# Antibody mutations at a helical face of a DUF402 protein

The target, a DUF402 domain-containing protein from Chloroflexota, presents a largely helical surface where glutamates and arginines lie among hydrophobic side chains. An antibody Fv must cover the nonpolar patches while giving the nearby charges water or suitable partners. All structures and outcomes here are computed, so every effect on binding is a prediction rather than a measurement.

Target: MIASGEWNRHPELTDYRAEWLSDLLVERATCAPNAAVRRINHYIVAAPGYIWFRFWLANGQHVIEKYFDNLGRVIGMYARIGMALPHRGRGFTMLNLLLGLWITEDARVTVLHEEEFDEAVKTGIISPVEAEHAEQQIRELTLAIAGRRYPPPIVRNLALMTPDHDVA

Starting Fv: VH: EVQLVQSGAEVKKPGESLKISCKGSGYDFDDRYLGWVRQMPGEGLEWLGIIYPDDNITKYSPSFQGQVTISVDKSINTAYLHWSSLKASDTAMYFCAREKLFYTPPGPRPYGFDPWGQGTLVTVSS VL: EIQMTQSPSTLSASVGDRVTITCRASQSILRFLAWYQQKPGKAPKLLIYKASNRLSGVPSRFSASGSGTEFTLTISGLQPDDFATYYCQQDLYLPFAFGQGTKVEIK

This is the structural model for those sequences.
Amino acid sequence: MIASGEWNRHPELTDYRAEWLSDLLVERATCAPNAAVRRINHYIVAAPGYIWFRFWLANGQHVIEKYFDNLGRVIGMYARIGMALPHRGRGFTMLNLLLGLWITEDARVTVLHEEEFDEAVKTGIISPVEAEHAEQQIRELTLAIAGRRYPPPIVRNLALMTPDHDVA
Amino acid sequence: EVQLVQSGAEVKKPGESLKISCKGSGYDFDDRYLGWVRQMPGEGLEWLGIIYPDDNITKYSPSFQGQVTISVDKSINTAYLHWSSLKASDTAMYFCAREKLFYTPPGPRPYGFDPWGQGTLVTVSS
Amino acid sequence: EIQMTQSPSTLSASVGDRVTITCRASQSILRFLAWYQQKPGKAPKLLIYKASNRLSGVPSRFSASGSGTEFTLTISGLQPDDFATYYCQQDLYLPFAFGQGTKVEIK
Repeated sequence: MIASGEWNRHPELTDYRAEWLSDLLVERATCAPNAAVRRINHYIVAAPGYIWFRFWLANGQHVIEKYFDNLGRVIGMYARIGMALPHRGRGFTMLNLLLGLWITEDARVTVLHEEEFDEAVKTGIISPVEAEHAEQQIRELTLAIAGRRYPPPIVRNLALMTPDHDVA
Repeated sequence: EVQLVQSGAEVKKPGESLKISCKGSGYDFDDRYLGWVRQMPGEGLEWLGIIYPDDNITKYSPSFQGQVTISVDKSINTAYLHWSSLKASDTAMYFCAREKLFYTPPGPRPYGFDPWGQGTLVTVSS
Repeated sequence: EIQMTQSPSTLSASVGDRVTITCRASQSILRFLAWYQQKPGKAPKLLIYKASNRLSGVPSRFSASGSGTEFTLTISGLQPDDFATYYCQQDLYLPFAFGQGTKVEIK
């Protein structure tokens, strides 16, 4: 499960903000001074002062995160693979299907978490229908990224200069 | 019967233009990716690019970007591969191929390419 | 661009033999791998889709397996019709790269 607002309760994050932009939700948080170093595809994406963005696109059907270092330089993006769940009120929840795409600034793409995904399918945690959805969503995104139709401009063009602006 | 029928063999000189064709029948031409593949004499298969005929969105392999143009005429269910100025190194067999769909829950899924056209031999020599 | 490497490049075999062709991807392509058979002067034919599934009409002596970066095509009980060149192709990342091919020749 991945849910909007969870970063507001995360002990290693601070300065949580969320903004509704027409048909999408943008969340932002800053890694606290006590934040542990964390990596995605060998890139450091969490350390003190690092900045996280999460975009809920297409009414919560697509989740993509954008990571910045403590100087506001782009590290990369991570597209999470899953299925939008029913929600009440303002917010989104996604069934996490484990696979994800790491996307570099030069648009190189790497699929991640295949071993965890395969184990989840083998043990029945992920159903055959959910597995087909996950694999097809991956392929749709790789084609869209190659054609520069994904991520959308609001994600792709987001840039920070410490302390030049915040999305609120 | 689903078929892709390609135009006949071409013999050309360097610097000439050429457009070869691939006509689809027996399926909804507008609703399937169609791709072009090159095979140089005695060599393997090389992917050139694909087009989705309904919206004309085209994606090229980086090594072929700017060297050929892929297009469609939806009114006659035909895809084209076009050179504005041929080079001797363009001598090859050229195939078109259609994205293969498999109908599984929750809906159709593309895997691989089938059918293929019969090929068009293009020879470019002085 | 994903590099697809086939081995061996050429394979000599007799009718009735079991042959195995290997395809390696430079990064994970999940199960987005197809196998094609091509005879001289002819278009390739799709044999296997999604790494392991035979296309309708493909003889059961063809089998395939793999995921991630390592894939195999096996022909059990080679027949005269099976002497051809075989290509793997990944269809996850553009460009949909092919392996360089494996020619299966009569010994």

H: and L: mark heavy- and light-chain residues, numbered sequentially along each chain; unprefixed residues belong to the target. Each variant is made from and compared with the reference, the best design so far.

## Variant 1

L:serine 28 to aspartate is combined with L:phenylalanine 96 to methionine. In CDR-L1, L:Ser28 hydrogen-bonds to Glu114, while L:Phe96 in CDR-L3 rests against Leu143. The variant is predicted to bind far worse and has no reliable docked structure. A carboxylate beside Glu114 could be repulsive, but the two mutations cannot be judged separately.

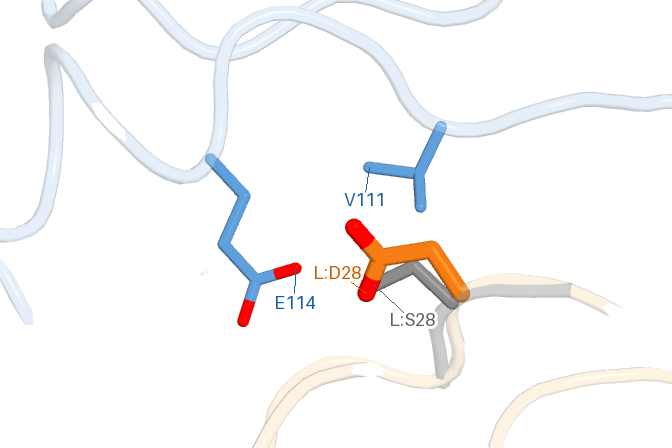
L:serine 28 to aspartate near Val111 and Glu114, with the variant superposed on the earlier pose (old side chain gray, new orange, target blue). Each close-up shows one of several predicted models, with close polar atoms joined by dashes; the description keeps to bonds found in a majority of the models.

## Variant 2

H:tyrosine 33 to tryptophan alters a CDR-H1 residue with no persistent target contact. Predicted affinity is much lower, and the binding geometry becomes uncertain. The contacts offer no explanation, though the larger ring may crowd neighboring loops.

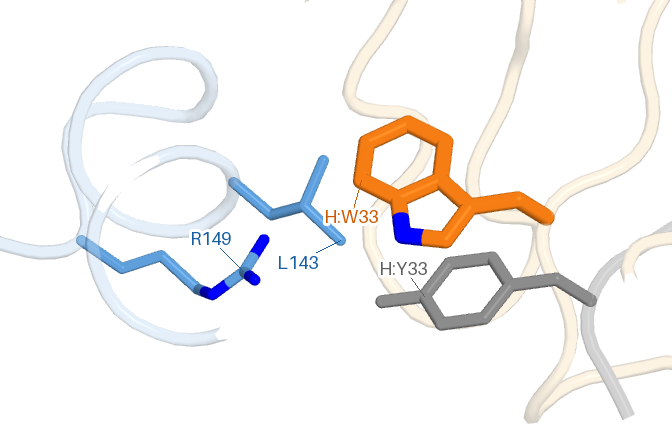
H:tyrosine 33 to tryptophan, with Leu143 and Arg149.

## Variant 3

L:leucine 30 to methionine accompanies L:aspartate 91 to leucine. L:Leu30 nestles against Leu99, Val111 and Glu114, and L:Asp91 hydrogen-bonds to Arg139 through its own backbone. The pair ranks far lower, without a dependable pose. Either the loss of leucine's branched shape or the removal of a negative charge near Arg139 could be responsible.

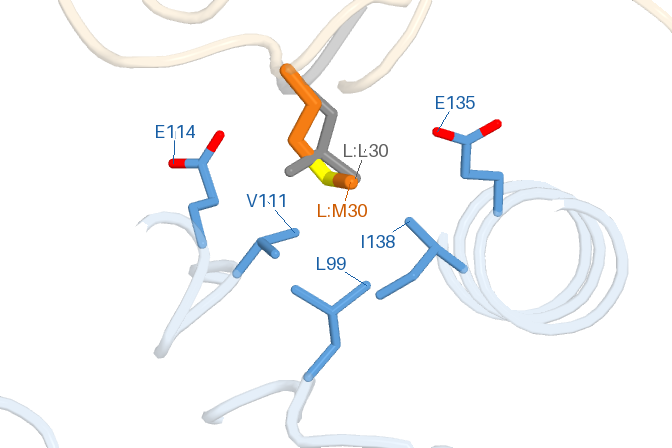
L:leucine 30 to methionine, with Leu99, Val111, Glu114, Glu135 and Ile138.

## Variant 4

H:isoleucine 57 to phenylalanine changes a CDR-H2 residue that only grazes Arg149. The mutation is predicted to be beneficial and enters the reference. The new ring lies against Gly147, whose lack of a side chain probably lets a flat group approach the helix closely. Elsewhere, H:Arg109 gains packing with Glu132, and L:Phe96 loosens from Leu143.

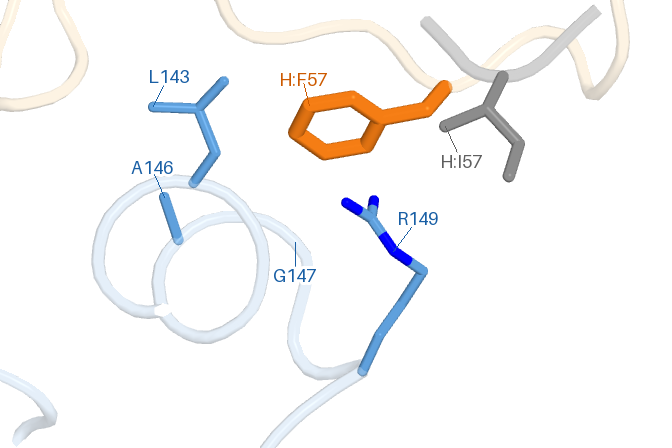
H:isoleucine 57 to phenylalanine, with Leu143, Ala146, Gly147 and Arg149.

## Variant 5

H:proline 106 to alanine replaces a CDR-H3 residue that has no lasting contact with the target. This variant ranks higher and becomes the reference. H:Ala106 meets Val129 and Glu132, perhaps because removing the proline ring lets the loop settle against the helix. H:Thr104 also reaches Glu132, H:Asp55 forms a salt bridge with Arg149, and H:Lys59 hydrogen-bonds to the Ala146 backbone, although H:Pro110 loses its packing with Arg139.

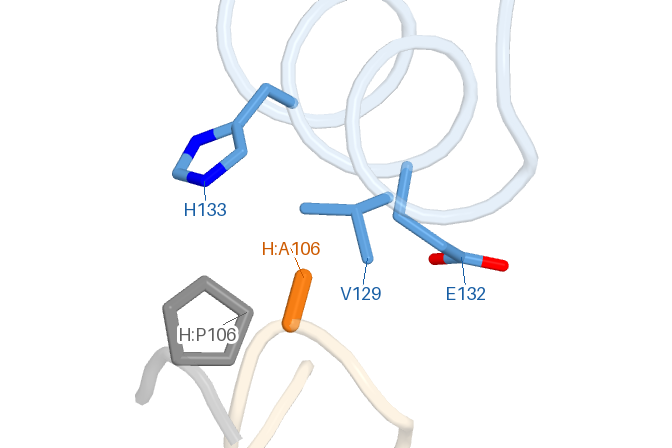
H:proline 106 to alanine, with Val129, Glu132 and His133.

## Variant 6

H:proline 105 to alanine is paired with H:tyrosine 111 to phenylalanine, both in CDR-H3. The proline brushes Val129, and the tyrosine hydrogen-bonds to Glu132. Together they are predicted to be deleterious. Neither replacement holds a target contact, and the H:Asp55–Arg149 salt bridge disappears. The missing hydroxyl is a plausible cause, but altered loop shape may also contribute.

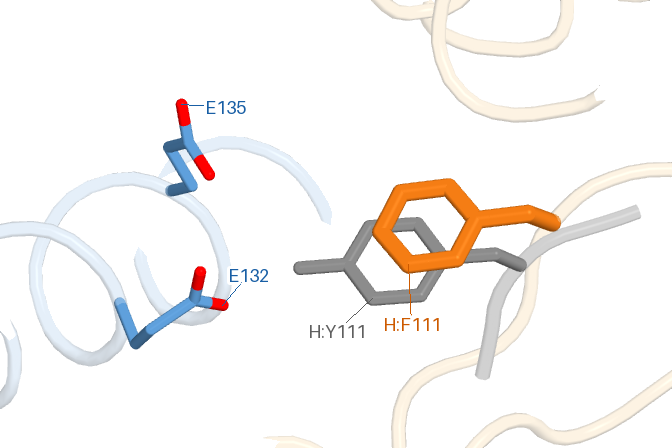
H:tyrosine 111 to phenylalanine, with Glu132 and Glu135.

## Variant 7

L:aspartate 91 to glutamate comes with L:phenylalanine 96 to isoleucine. L:Asp91 makes the backbone hydrogen bond to Arg139, while L:Phe96 now only skims Arg139 and Leu143. The combination is predicted to be severely damaging, and no trustworthy pose emerges. Keeping the charge at L:91 is not enough in this pair, which suggests that side-chain shape matters at one or both CDR-L3 positions.

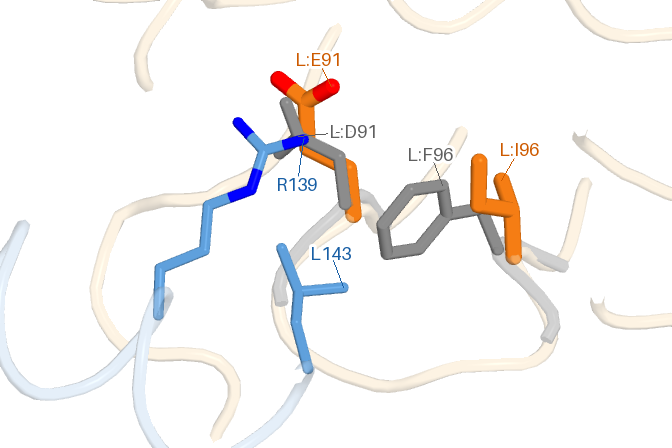
L:aspartate 91 to glutamate and L:phenylalanine 96 to isoleucine, with Arg139 and Leu143.

## Variant 8

H:arginine 109 to glutamine removes a charge from a CDR-H3 residue lying against Gln136. The variant is predicted to bind worse. H:Gln109 keeps that packing and adds a hydrogen bond to Gln136, and the H:Pro110 backbone bonds to Arg139. However, H:Asp55 and H:Phe57 leave Arg149, and H:Lys59 releases Ala146. These more distant losses may outweigh the local gains.

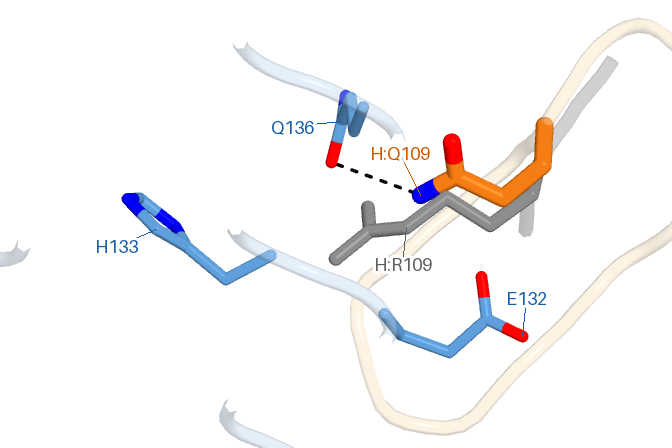
H:arginine 109 to glutamine, with Glu132, His133 and Gln136.

## Variant 9

H:threonine 104 to histidine enlarges a CDR-H3 residue that contacts Glu132. The result ranks far lower. Histidine still touches Glu132, H:Arg109 gains a salt bridge to that glutamate, and the H:Pro110 backbone bonds to Arg139. Yet H:Tyr33 loses the contact it has by now made with Leu143, and H:Asp55 and H:Phe57 lose Arg149. The bulkier ring may shift the heavy chain away from that end of the site.

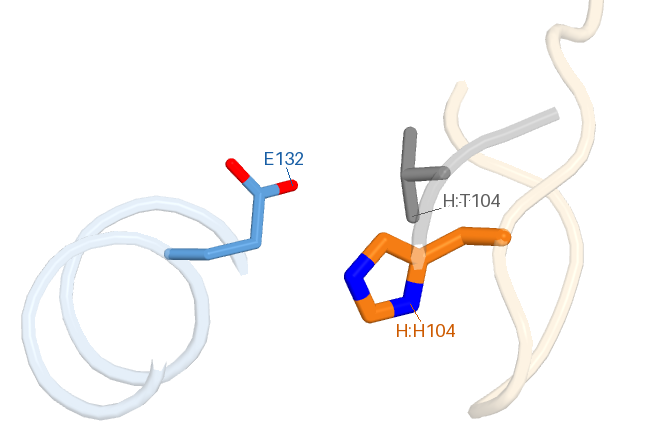
H:threonine 104 to histidine beside Glu132, with the old binder superposed on the new pose.

## Variant 10

L:phenylalanine 32 to tyrosine adds a hydroxyl to a CDR-L1 ring seated against Glu135 and Arg139. Predicted affinity is far lower. The tyrosine retains Arg139 but exchanges its Glu135 packing for a hydrogen bond to that residue's backbone. H:Arg109 gains a salt bridge to Glu132, while the H:Lys59–Ala146 and H:Thr104–Glu132 contacts vanish. Accommodating the hydroxyl probably disturbs a close fit.

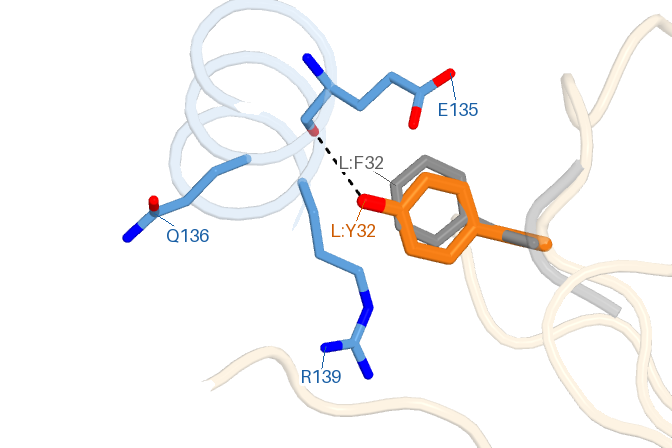
L:phenylalanine 32 to tyrosine, with Glu135, Gln136 and Arg139.

## Variant 11

L:leucine 55 to alanine joins L:tyrosine 93 to phenylalanine. L:Leu55, in CDR-L2, has no sustained target contact. L:Tyr93, in CDR-L3, lies against Val109 and Thr142 and hydrogen-bonds to the Val111 backbone. The pair is predicted to be advantageous, and both mutations are carried forward. L:Phe93 keeps the packing without the hydrogen bond, and L:Ala55 makes no steady contact. L:Leu30 gains Ile138, and H:Tyr111 gains packing with Glu132. Closer nonpolar packing may explain the improvement, but neither mutation can be credited alone.

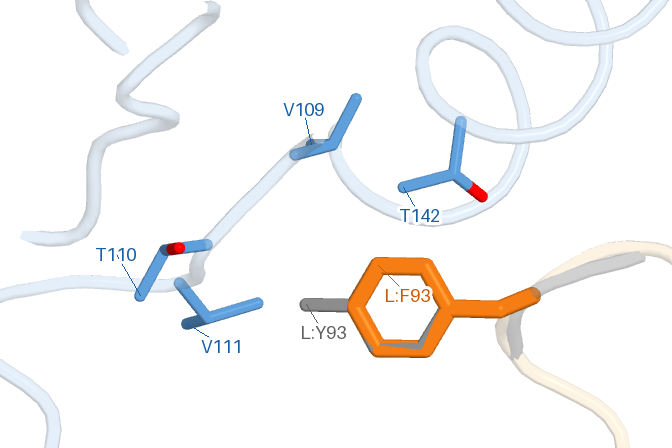
L:tyrosine 93 to phenylalanine, with Val109, Thr110, Val111 and Thr142.

## Variant 12

L:arginine 31 to methionine changes a CDR-L1 residue that initially formed salt bridges with Asp118 and Glu135 but now only grazes Glu135. The variant ranks lower. Methionine's contact is equally marginal, so direct contacts do not account for the difference. Arginine may supply longer-range attraction to this acidic patch.

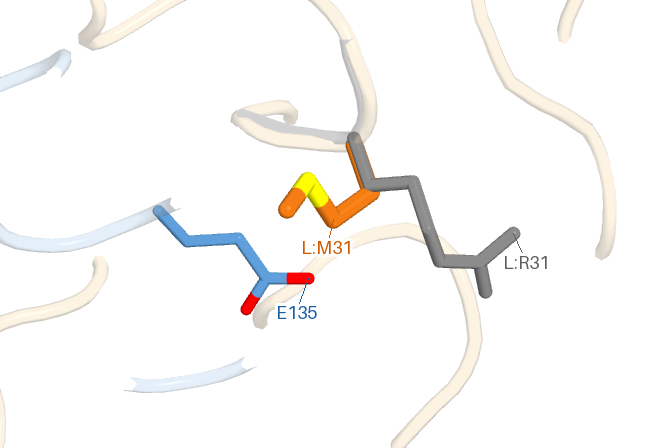
L:arginine 31 to methionine, with Glu135.

## Variant 13

H:arginine 109 to asparagine shortens a side chain that now packs against both Glu132 and Gln136. The mutation is predicted to be roughly neutral, and the reference keeps arginine. H:Asn109 preserves both contacts and hydrogen-bonds to Glu132. Positive charge therefore seems dispensable here. Unlike glutamine, tested on an earlier reference, asparagine leaves the other contacts intact.

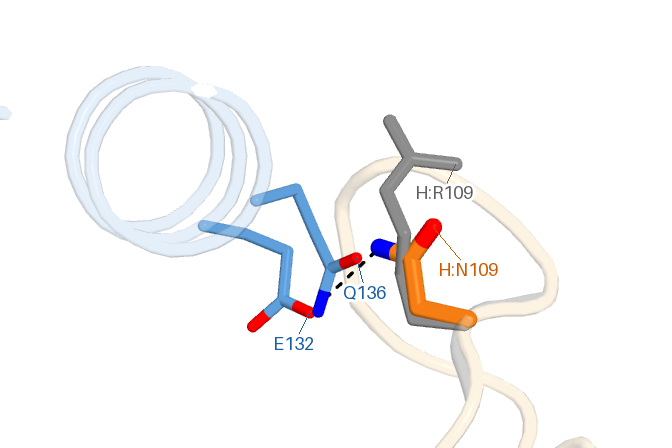
H:arginine 109 to asparagine, with Glu132 and Gln136.

## Variant 14

L:leucine 92 to threonine alters a CDR-L3 residue that fits against Ile138, Arg139 and Thr142 and bonds to Thr142 through its backbone. The variant is predicted to bind much worse, and its placement on the target is unresolved. Shorter and more polar, threonine probably cannot fill the same space.

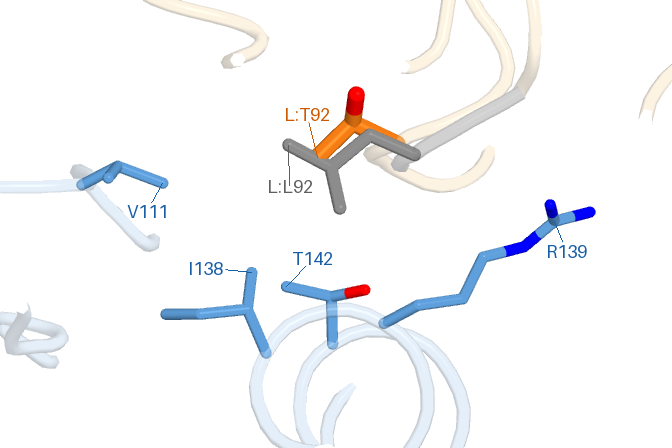
L:leucine 92 to threonine, with Val111, Ile138, Arg139 and Thr142.

## Final design and site preferences

Variant 11 is the best design overall, carrying H:Phe57, H:Ala106, L:Ala55 and L:Phe93. It ranks far higher than the starting Fv, and its interface is modeled with confidence.

Final Fv: VH: EVQLVQSGAEVKKPGESLKISCKGSGYDFDDRYLGWVRQMPGEGLEWLGIIYPDDNFTKYSPSFQGQVTISVDKSINTAYLHWSSLKASDTAMYFCAREKLFYTPAGPRPYGFDPWGQGTLVTVSS VL: EIQMTQSPSTLSASVGDRVTITCRASQSILRFLAWYQQKPGKAPKLLIYKASNRASGVPSRFSASGSGTEFTLTISGLQPDDFATYYCQQDLFLPFAFGQGTKVEIK

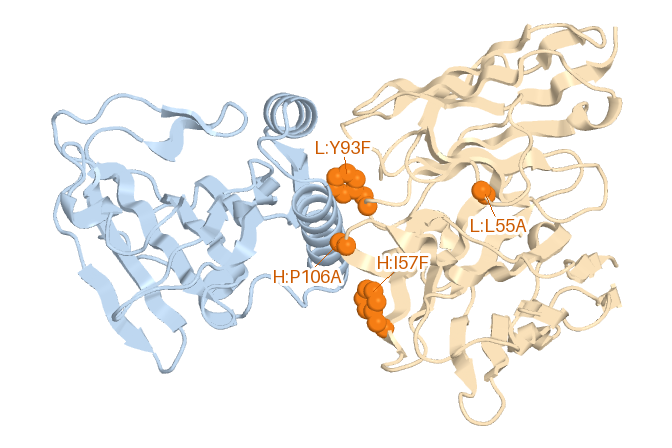
The final complex, with the target pale blue, the binder pale orange and side chains that differ from the start as orange spheres.

The predictions favor a closely fitted nonpolar center on the light chain: leucine at L:92 against Ile138 and Thr142, and phenylalanine at L:32 against Glu135 and Arg139. L:Leu30, L:Phe93 and L:Leu94 extend this surface, though none is tested alone. On the heavy chain, they favor an aromatic ring at H:57 over Gly147 and small side chains at H:104 and H:106 beside Glu132.

Polar partners complete the modeled interface. H:Glu99 and the L:Asp91 backbone engage Arg139, H:Asp55 pairs with Arg149, and L:Ser28 bonds to Glu114. H:Tyr111 and L:Lys50 meet Glu132, with the lysine also reaching Glu135. Arginine is preferred to methionine at L:31, while H:109 accepts arginine or asparagine.

The predictions disfavor added bulk at H:33 or H:104, a hydroxyl at L:32 and a short polar residue at L:92. Mutations at L:91 and L:96 warrant caution, although they appear only in pairs. A new hydrogen bond is a poor trade when it comes with lost contacts elsewhere, particularly around Ala146 and Arg149.